Designing a nanobody against CsgC

A site built from exposed β-strands poses a double chemical problem: its backbone needs hydrogen-bond partners, while its nonpolar side chains need cover from water. Here the target is the curli assembly protein CsgC from Hyphomicrobiales, and the binder is a nanobody. All structures and binding effects below are computed, and none of these nanobodies has been made or tested.

Target sequence: MRHAAALLVGLAAACGAGDAVAQDGGAVATPSIAIVPTEAGVQITASAVGLGVAEIEGSVEIDRTGGSGTVTTRQNRTLKLSAGQSQDIARTALSLAKGDRISIRVVLRQGGRVVGKAEVSSGEP

Starting nanobody: QVQLQESGGGLVQPGGSLRLSCAASGRTSGGLATSWFRQAPGKEREFVATAIFGIGYNFYADSVQGRFTVSRDNAKNTVYLQMNSLKPEDTAVYYCAIGPGFSIGGGYPYWGQGTQVTVSS

Structure prediction before any mutation:
């Protein structure tokens, strides 16, 4: 009933995963962003779900802007995926204060070509 | 058991506004995020916006940032999606979903049946 029961298991690889680059013939992998509240802020998990067997490079850029300044983190990871398999690119915990803003950008590349992209940003309550 | 009912869809001209509602009935154990998704004909379902209860943060897809606003009325157990400056590409069936956190990939345990939004002259 707790956290494990809430685990995302859906067929995100085929249904409604983040924005794929507009290409005929479909994407090689689908980016995903998950954000879960914590006591001090949020935990952000960026991942990729394979649509078939593929090797891709996943990149995650997270910007936090707030009273304590601006922090940008960037992480890259090469992933070997099979159909329906999800692998994390990065998992990041952030402490948040009132007024902080967050922007998250995930880009998936294969041979230098962008094959998937997901972007989300915080906004006004 | 939780049931979600979307309402407020309809036909609107470009540049117009609509407000969608997602009313939840029943108890949403561990449901900390209410998210809006949309699906246009022939396209994959895509994330639109989410409200995360408790931390006061809302997140938006880049394509709707600045035009759409999500809000919550806890007393009515209802989340709203205010859609302004609507464009033909916003035409879709809009769904709400509730889960323990936000996930852009979907996979939520509770979904509504959807409400049609059509933006056309």
């Amino acid at each position: 009933m707790r956290h494990a029961a809430a685990l995302l298991v859906g067929l995100a690889a085929a249904c409604g995963a983040g924005d794929a680059v507009a290409q005929d013939g479909g994407a090689v992998a689908t980016p995903s962003i998950a954000i879960v509240p914590t006591e001090a802020g949020v935990q952000i998990t960026a991942s990729a779900v394979g649509l078939g067997v593929a090797e891709i490079e996943g990149s995650v850029e997270i910007d936090r802007t707030g009273g304590s300044g601006t922090v940008t983190t960037r992480q890259n990871r090469t992933l070997k995926l099979s159909a329906g398999q999800s692998q994390d690119i990065a998992r990041t915990a952030l402490s948040l204060a009132k007024g902080d803003r967050i922007s998250i950008r995930v880009v998936l590349r294969q041979g230098g070509r962008v094959v998937g992209k997901a972007e989300v940003s915080s906004g006004e309550p | 058991q939780v049931q979600l009912q979307e309402s407020g869809g309809g036909l609107v001209q470009p540049g117009g506004s609509l407000r969608l509602s997602c009313a939840a009935s029943g108890r949403t154990s561990g449901g900390l995020a209410t998210s809006w998704f949309r699906q246009a004909p022939g396209k994959e379902r895509e994330f639109v916006a989410t409200a995360i209860f408790g931390i006061g943060y809302n997140f938006y897809a880049d394509s709707v940032q600045g035009r759409f606003t999500v809000s919550r009325d806890n007393a009515k157990n209802t989340v709203y999606l205010q859609m302004n400056s609507l464009k033909p590409e916003d035409t879709a069936v809009y769904y709400c979903a509730i889960g323990p956190g936000f996930s852009i990939g979907g996979g939520y345990p509770y979904w509504g049946q959807g409400t049609q939004v059509t933006v056309s002259s």

Numbering runs sequentially along each chain, without an antibody scheme. At the start, the binder's CDR3 pairs with the target strand at I33 and I35, while CDR2 and the nearby framework run along target S121 to G123. Each step makes one or more swaps in the incumbent, the best design so far, and is compared with it.

1. Q: What does I52F do in CDR2? A: Predicted binding is about the same, so the starting design remains the incumbent. Isoleucine rests on target I35 and P37, but the ring reaches only P37 in a shifted pose. Binder S103 gains contacts with target S32 and A34, while binder F102 loses target V120, so the changes may cancel.

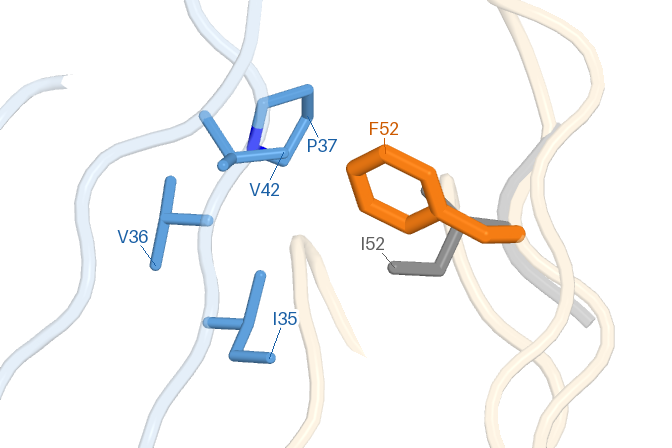
I52F beside target I35, V36, P37 and V42, with the old side chain gray, the new one orange and target residues blue. These views use one predicted model apiece and draw its polar contacts as dashes; the discussion ignores those that don't recur across predictions.

2. Q: How does I55E fare in CDR2? A: It is predicted to weaken binding and is dropped. Isoleucine lies against target P37, whereas glutamate finds no lasting partner. The pose moves, and binder Y57 loses its hydrogen bond to the backbone of target D100. A charged group is probably a poor cover for proline's nonpolar ring.

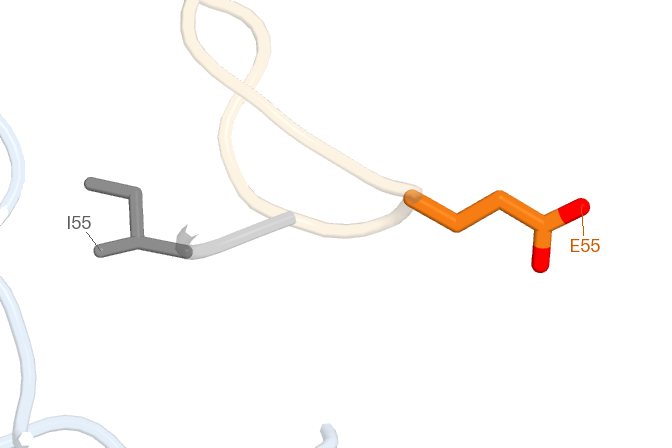
I55E, with the old binder laid onto the new pose and no target residue close enough to draw.

3. Q: What follows from F102L in CDR3? A: A predicted gain makes this the incumbent. Leucine keeps the backbone hydrogen bond and packing with target I35 but gives up target V120. Binder I104 takes over V120 and trades its packing on target S32 and I33 for a hydrogen bond from its backbone to S32. The smaller side chain may let the loop settle better.

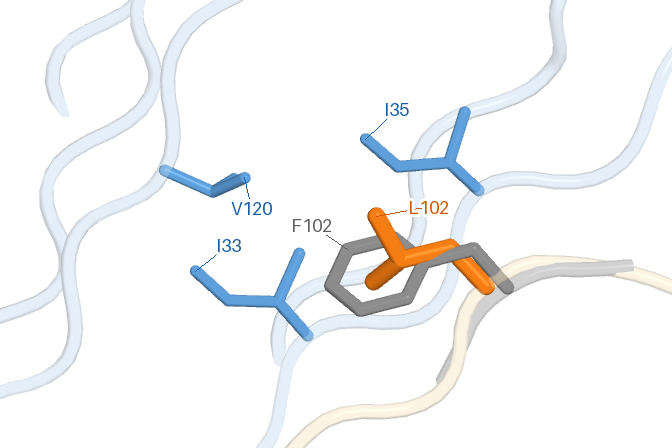
F102L with target I33, I35 and V120.

4. Q: What happens when I52F and Y57F come together in CDR2? A: The pair is predicted to boost binding, and both swaps enter the incumbent. Binder position 52, touching only target P37 beforehand, now covers I35 too. Binder F57 loses tyrosine's hydrogen bonds to the backbone of target A97, G99 and D100, but packs against A97 as well as L96 and D100. Wider nonpolar contact may explain the gain. Since I52F was neutral in an earlier background and Y57F is never tried alone, neither gets sole credit.

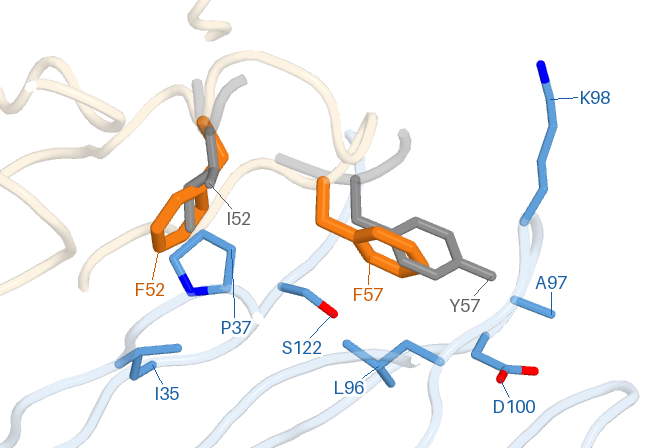
Y57F and I52F with target I35, P37, L96, A97 and D100 among the residues drawn.

5. Q: How do P100Y and G107L affect CDR3? A: Together they are computed to be unfavorable and are discarded. Binder P100 only grazes target V36 and P37, while tyrosine packs against V36. Binder G107 has no steady partner, while leucine reaches target L7. The pose shifts despite these added contacts, perhaps because the loop's shape depends on its proline or glycine.

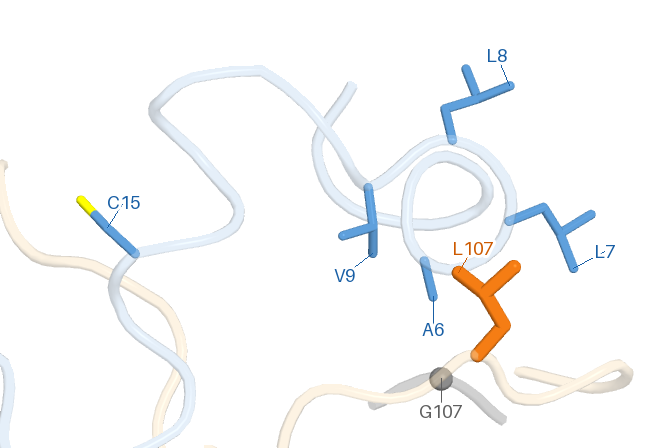
G107L with target A6, L7, L8, V9 and C15.

6. Q: What about N58T in CDR2 with S103V in CDR3? A: The result is a large predicted loss, and the incumbent stays. Binder T58 keeps the backbone hydrogen bond with target G123. Binder V103, like serine, only brushes target I33 and A34, now with S32 as well. The pose moves, but these contacts do not explain so large a drop.

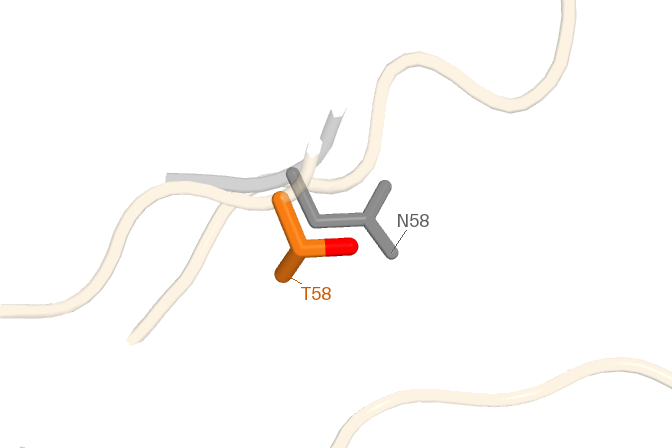
N58T, with no target residue close enough to draw.

7. Q: What does F52Y do in CDR2? A: It is predicted to diminish binding sharply and is set aside. Tyrosine still covers target I35 and P37 and adds a hydrogen bond to the I35 backbone. However, the pose shifts, and binder I104 loses its hydrogen bond to target S32 and its packing on V120, gaining only packing on S32. Accommodating the hydroxyl may pull CDR3 out of place.

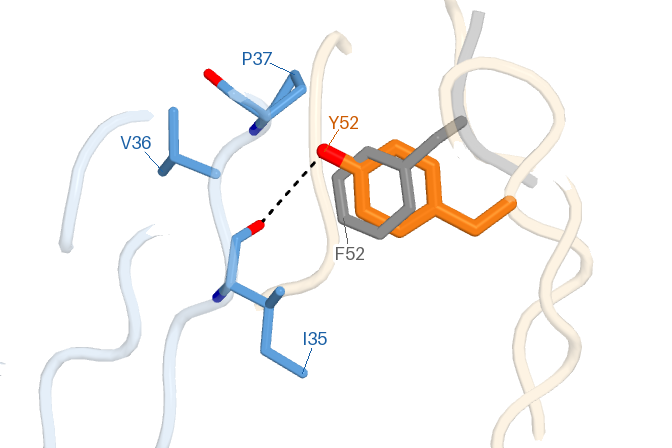
F52Y with target I35, V36 and P37.

8. Q: How do F57I in CDR2 and L102H in CDR3 fare? A: They are computed to be highly unfavorable, and neither is kept. In the incumbent, binder F57 lies against target L96, A97 and D100, and binder L102 against target I35. The variant cannot be placed reliably, so its contacts are unknown. Losing the ring at 57 or adding polarity beside I35 could each be responsible.

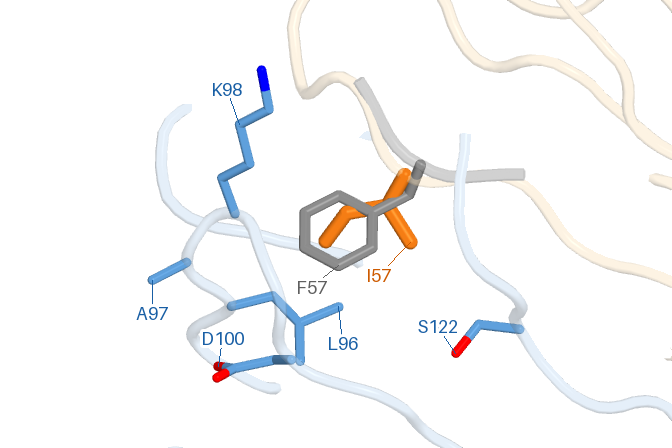
F57I with target L96, A97, K98, D100 and S122.

9. Q: What comes of L102V in CDR3? A: Binding is predicted to weaken, so leucine stays. Valine retains the backbone bond and packing with target I35, but the pose changes. Binder F52 gains target V36, while binder F59 loses target S121 and binder I104 loses its hydrogen bond to target S32. Taken with step 3, this suggests leucine fits between too bulky and too short.

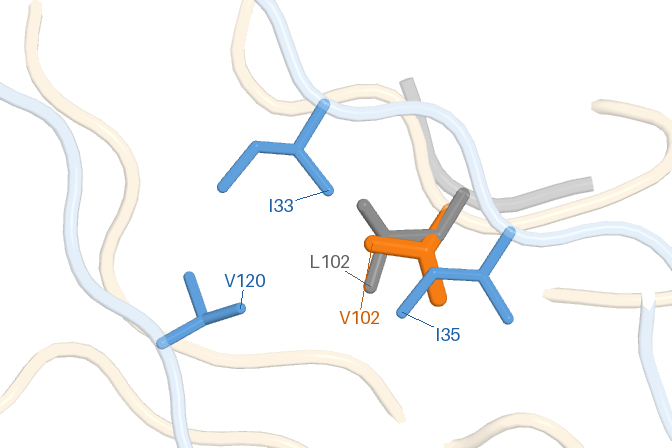
L102V with target I33, I35 and V120.

10. Q: What is the effect of F59L in CDR2 with I104D in CDR3? A: A steep predicted loss rules out the pair. In the incumbent, binder F59 spans target I35, I102 and V120 to S122, while binder I104 pairs with target I33 and packs on I33 and V120. No dependable pose emerges for the variant. A smaller side chain at 59 or a charge beside nonpolar residues might be the cause, but the step cannot separate them.

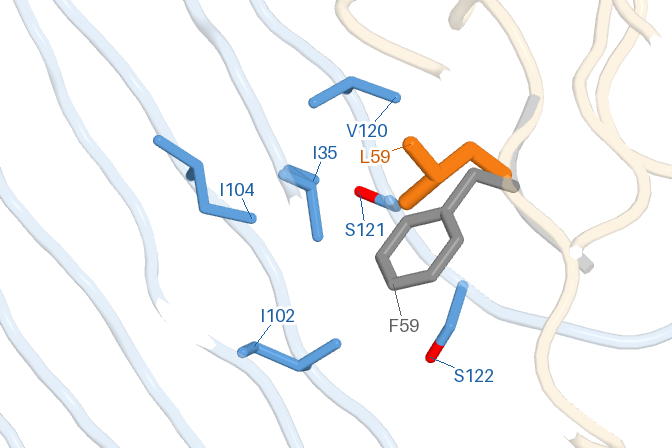
F59L laid onto the earlier design's pose, with target I35, I102, I104, V120, S121 and S122.

11. Q: What does S103T change in CDR3? A: It is predicted to diminish binding and is not retained. Both side chains skim target I33 and A34, and threonine also skims S32, which leaves the loss unexplained. Valine in step 6 is also β-branched, so branching may suit this position poorly, although that step included a second swap.

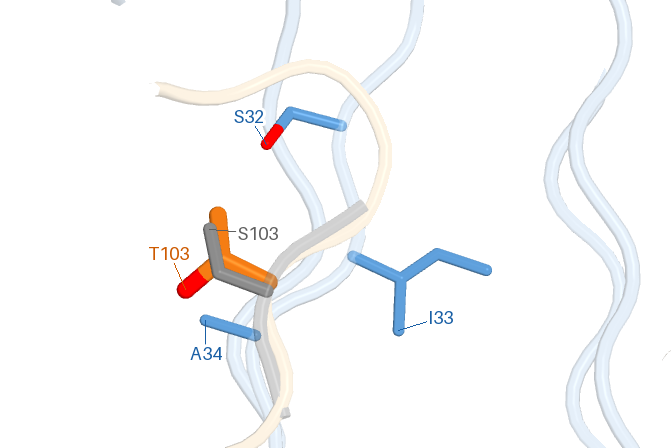
S103T with target S32, I33 and A34.

12. Q: How does L32R fare in CDR1? A: Predicted binding is essentially unchanged, and the incumbent stands. Both residues lean on target P37. Arginine's long hydrocarbon stem can plausibly stand in for leucine while its charge stays in water.

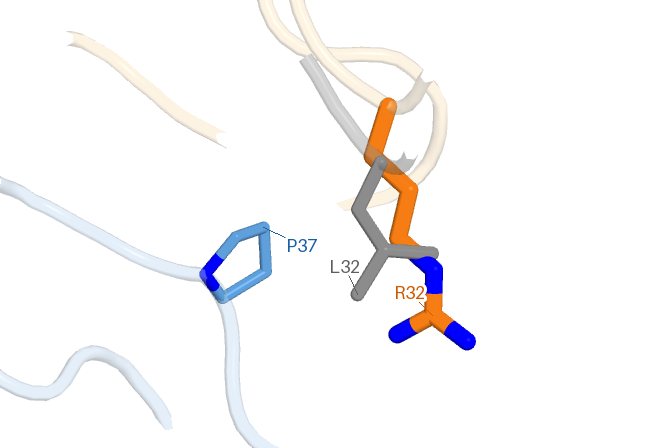
L32R with target P37.

13. Q: What follows from I104T in CDR3? A: It is predicted to strengthen binding and joins the incumbent. Threonine gives up packing on target I33 and V120, keeps the backbone pairing with I33, and adds a side-chain hydrogen bond to that residue's backbone. The bond to target S32 passes from binder position 104 to G105. In the framework, binder D62 gains a backbone bond with target E119, and binder Q65 bonds to target S121. A small, uncharged hydroxyl group seems to suit this strand edge.

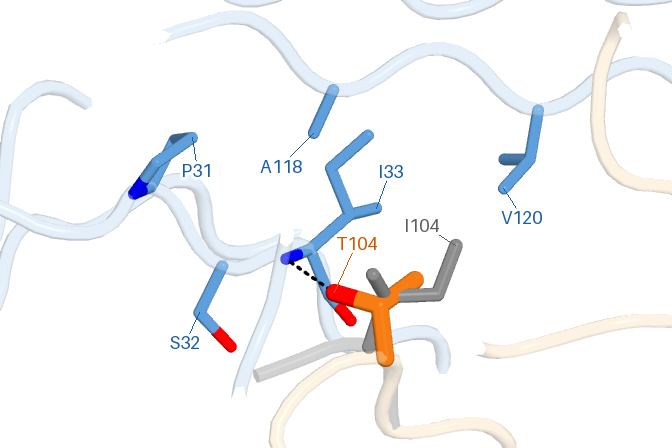
I104T with target P31, S32, I33, A118 and V120.

14. Q: What does F59Y do in CDR2? A: The swap is computed to be unfavorable, so phenylalanine remains. Tyrosine keeps target I35, I102 and S122 but loses S121. Its hydroxyl gains no hydrogen bond, and burying it among nonpolar residues is probably costly.

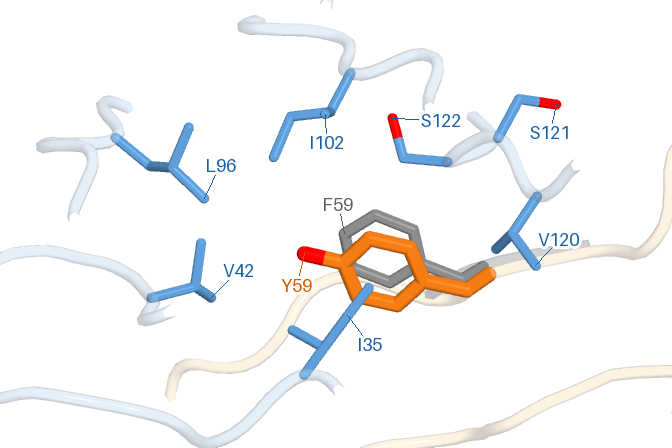
F59Y with target I35, I102, S121 and S122 among the residues drawn.

15. Q: And F59S at the same position? A: This brings a large predicted loss and is rejected. Phenylalanine bridges target I35, I102, S121 and S122, whereas the serine variant has no trustworthy pose. Serine is likely too small and polar to fill that space.

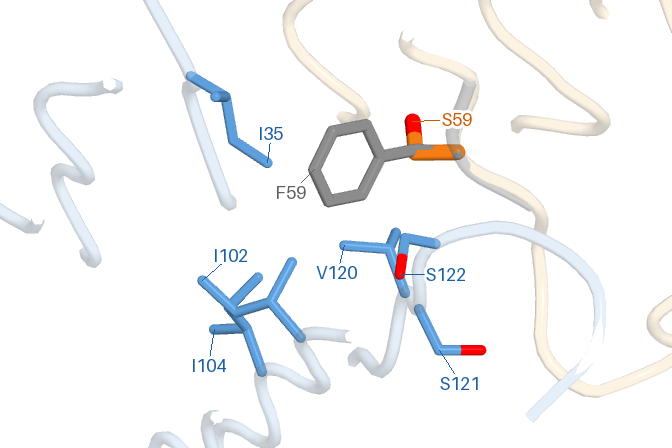
F59S laid onto the earlier design's pose, with target I35, I102, I104, V120, S121 and S122.

16. Q: What comes of P100K in CDR3? A: It is computed to be about neutral and is not carried forward. Lysine, like proline, makes only glancing contact with target V36 and P37. Proline therefore seems dispensable here, which makes its removal a less likely explanation for step 5.

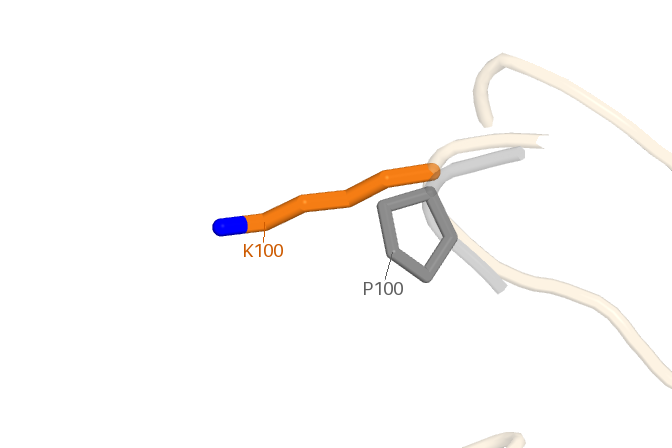
P100K, with no target residue close enough to draw.

The best design overall is the incumbent from step 13, carrying I52F, Y57F, F102L and I104T. It shows a large predicted gain in binding over the start, with a confidently modelled interface.

Final nanobody: QVQLQESGGGLVQPGGSLRLSCAASGRTSGGLATSWFRQAPGKEREFVATAFFGIGFNFYADSVQGRFTVSRDNAKNTVYLQMNSLKPEDTAVYYCAIGPGLSTGGGYPYWGQGTQVTVSS

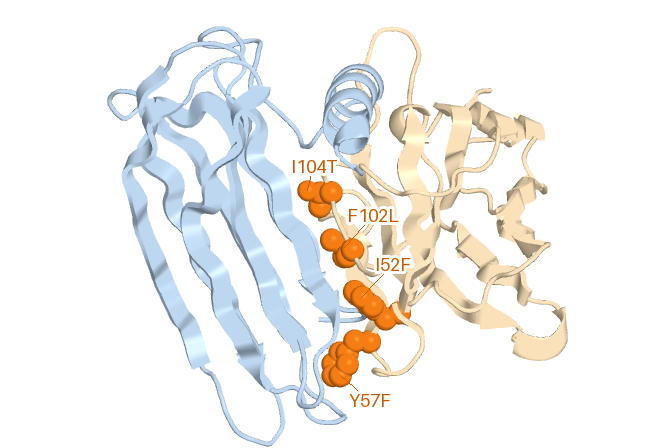
The final complex, with the target pale blue, the binder pale orange and side chains that differ from the start as orange spheres.

For this target, the predictions favor backbone pairing along two stretches, with nonpolar cover between them. Binder L102, T104 and G105 hydrogen-bond to target I35, I33 and S32, while binder N58, Y60 and D62 pair with target G123, S121 and E119. Among the residues tried, leucine does best at binder position 102, the small polar threonine at 104, and serine at 103.

The favored cover comes from binder F59 over target I35 and I102, binder F52 and I55 around target P37, and binder F57 against target L96 and D100, with framework F47 on target V120. Binder positions 32 and 100 tolerate a positive charge without a predicted gain. The predictions argue against tyrosine at binder positions 52 and 59, serine at 59, glutamate at 55, valine at 102 and threonine at 103.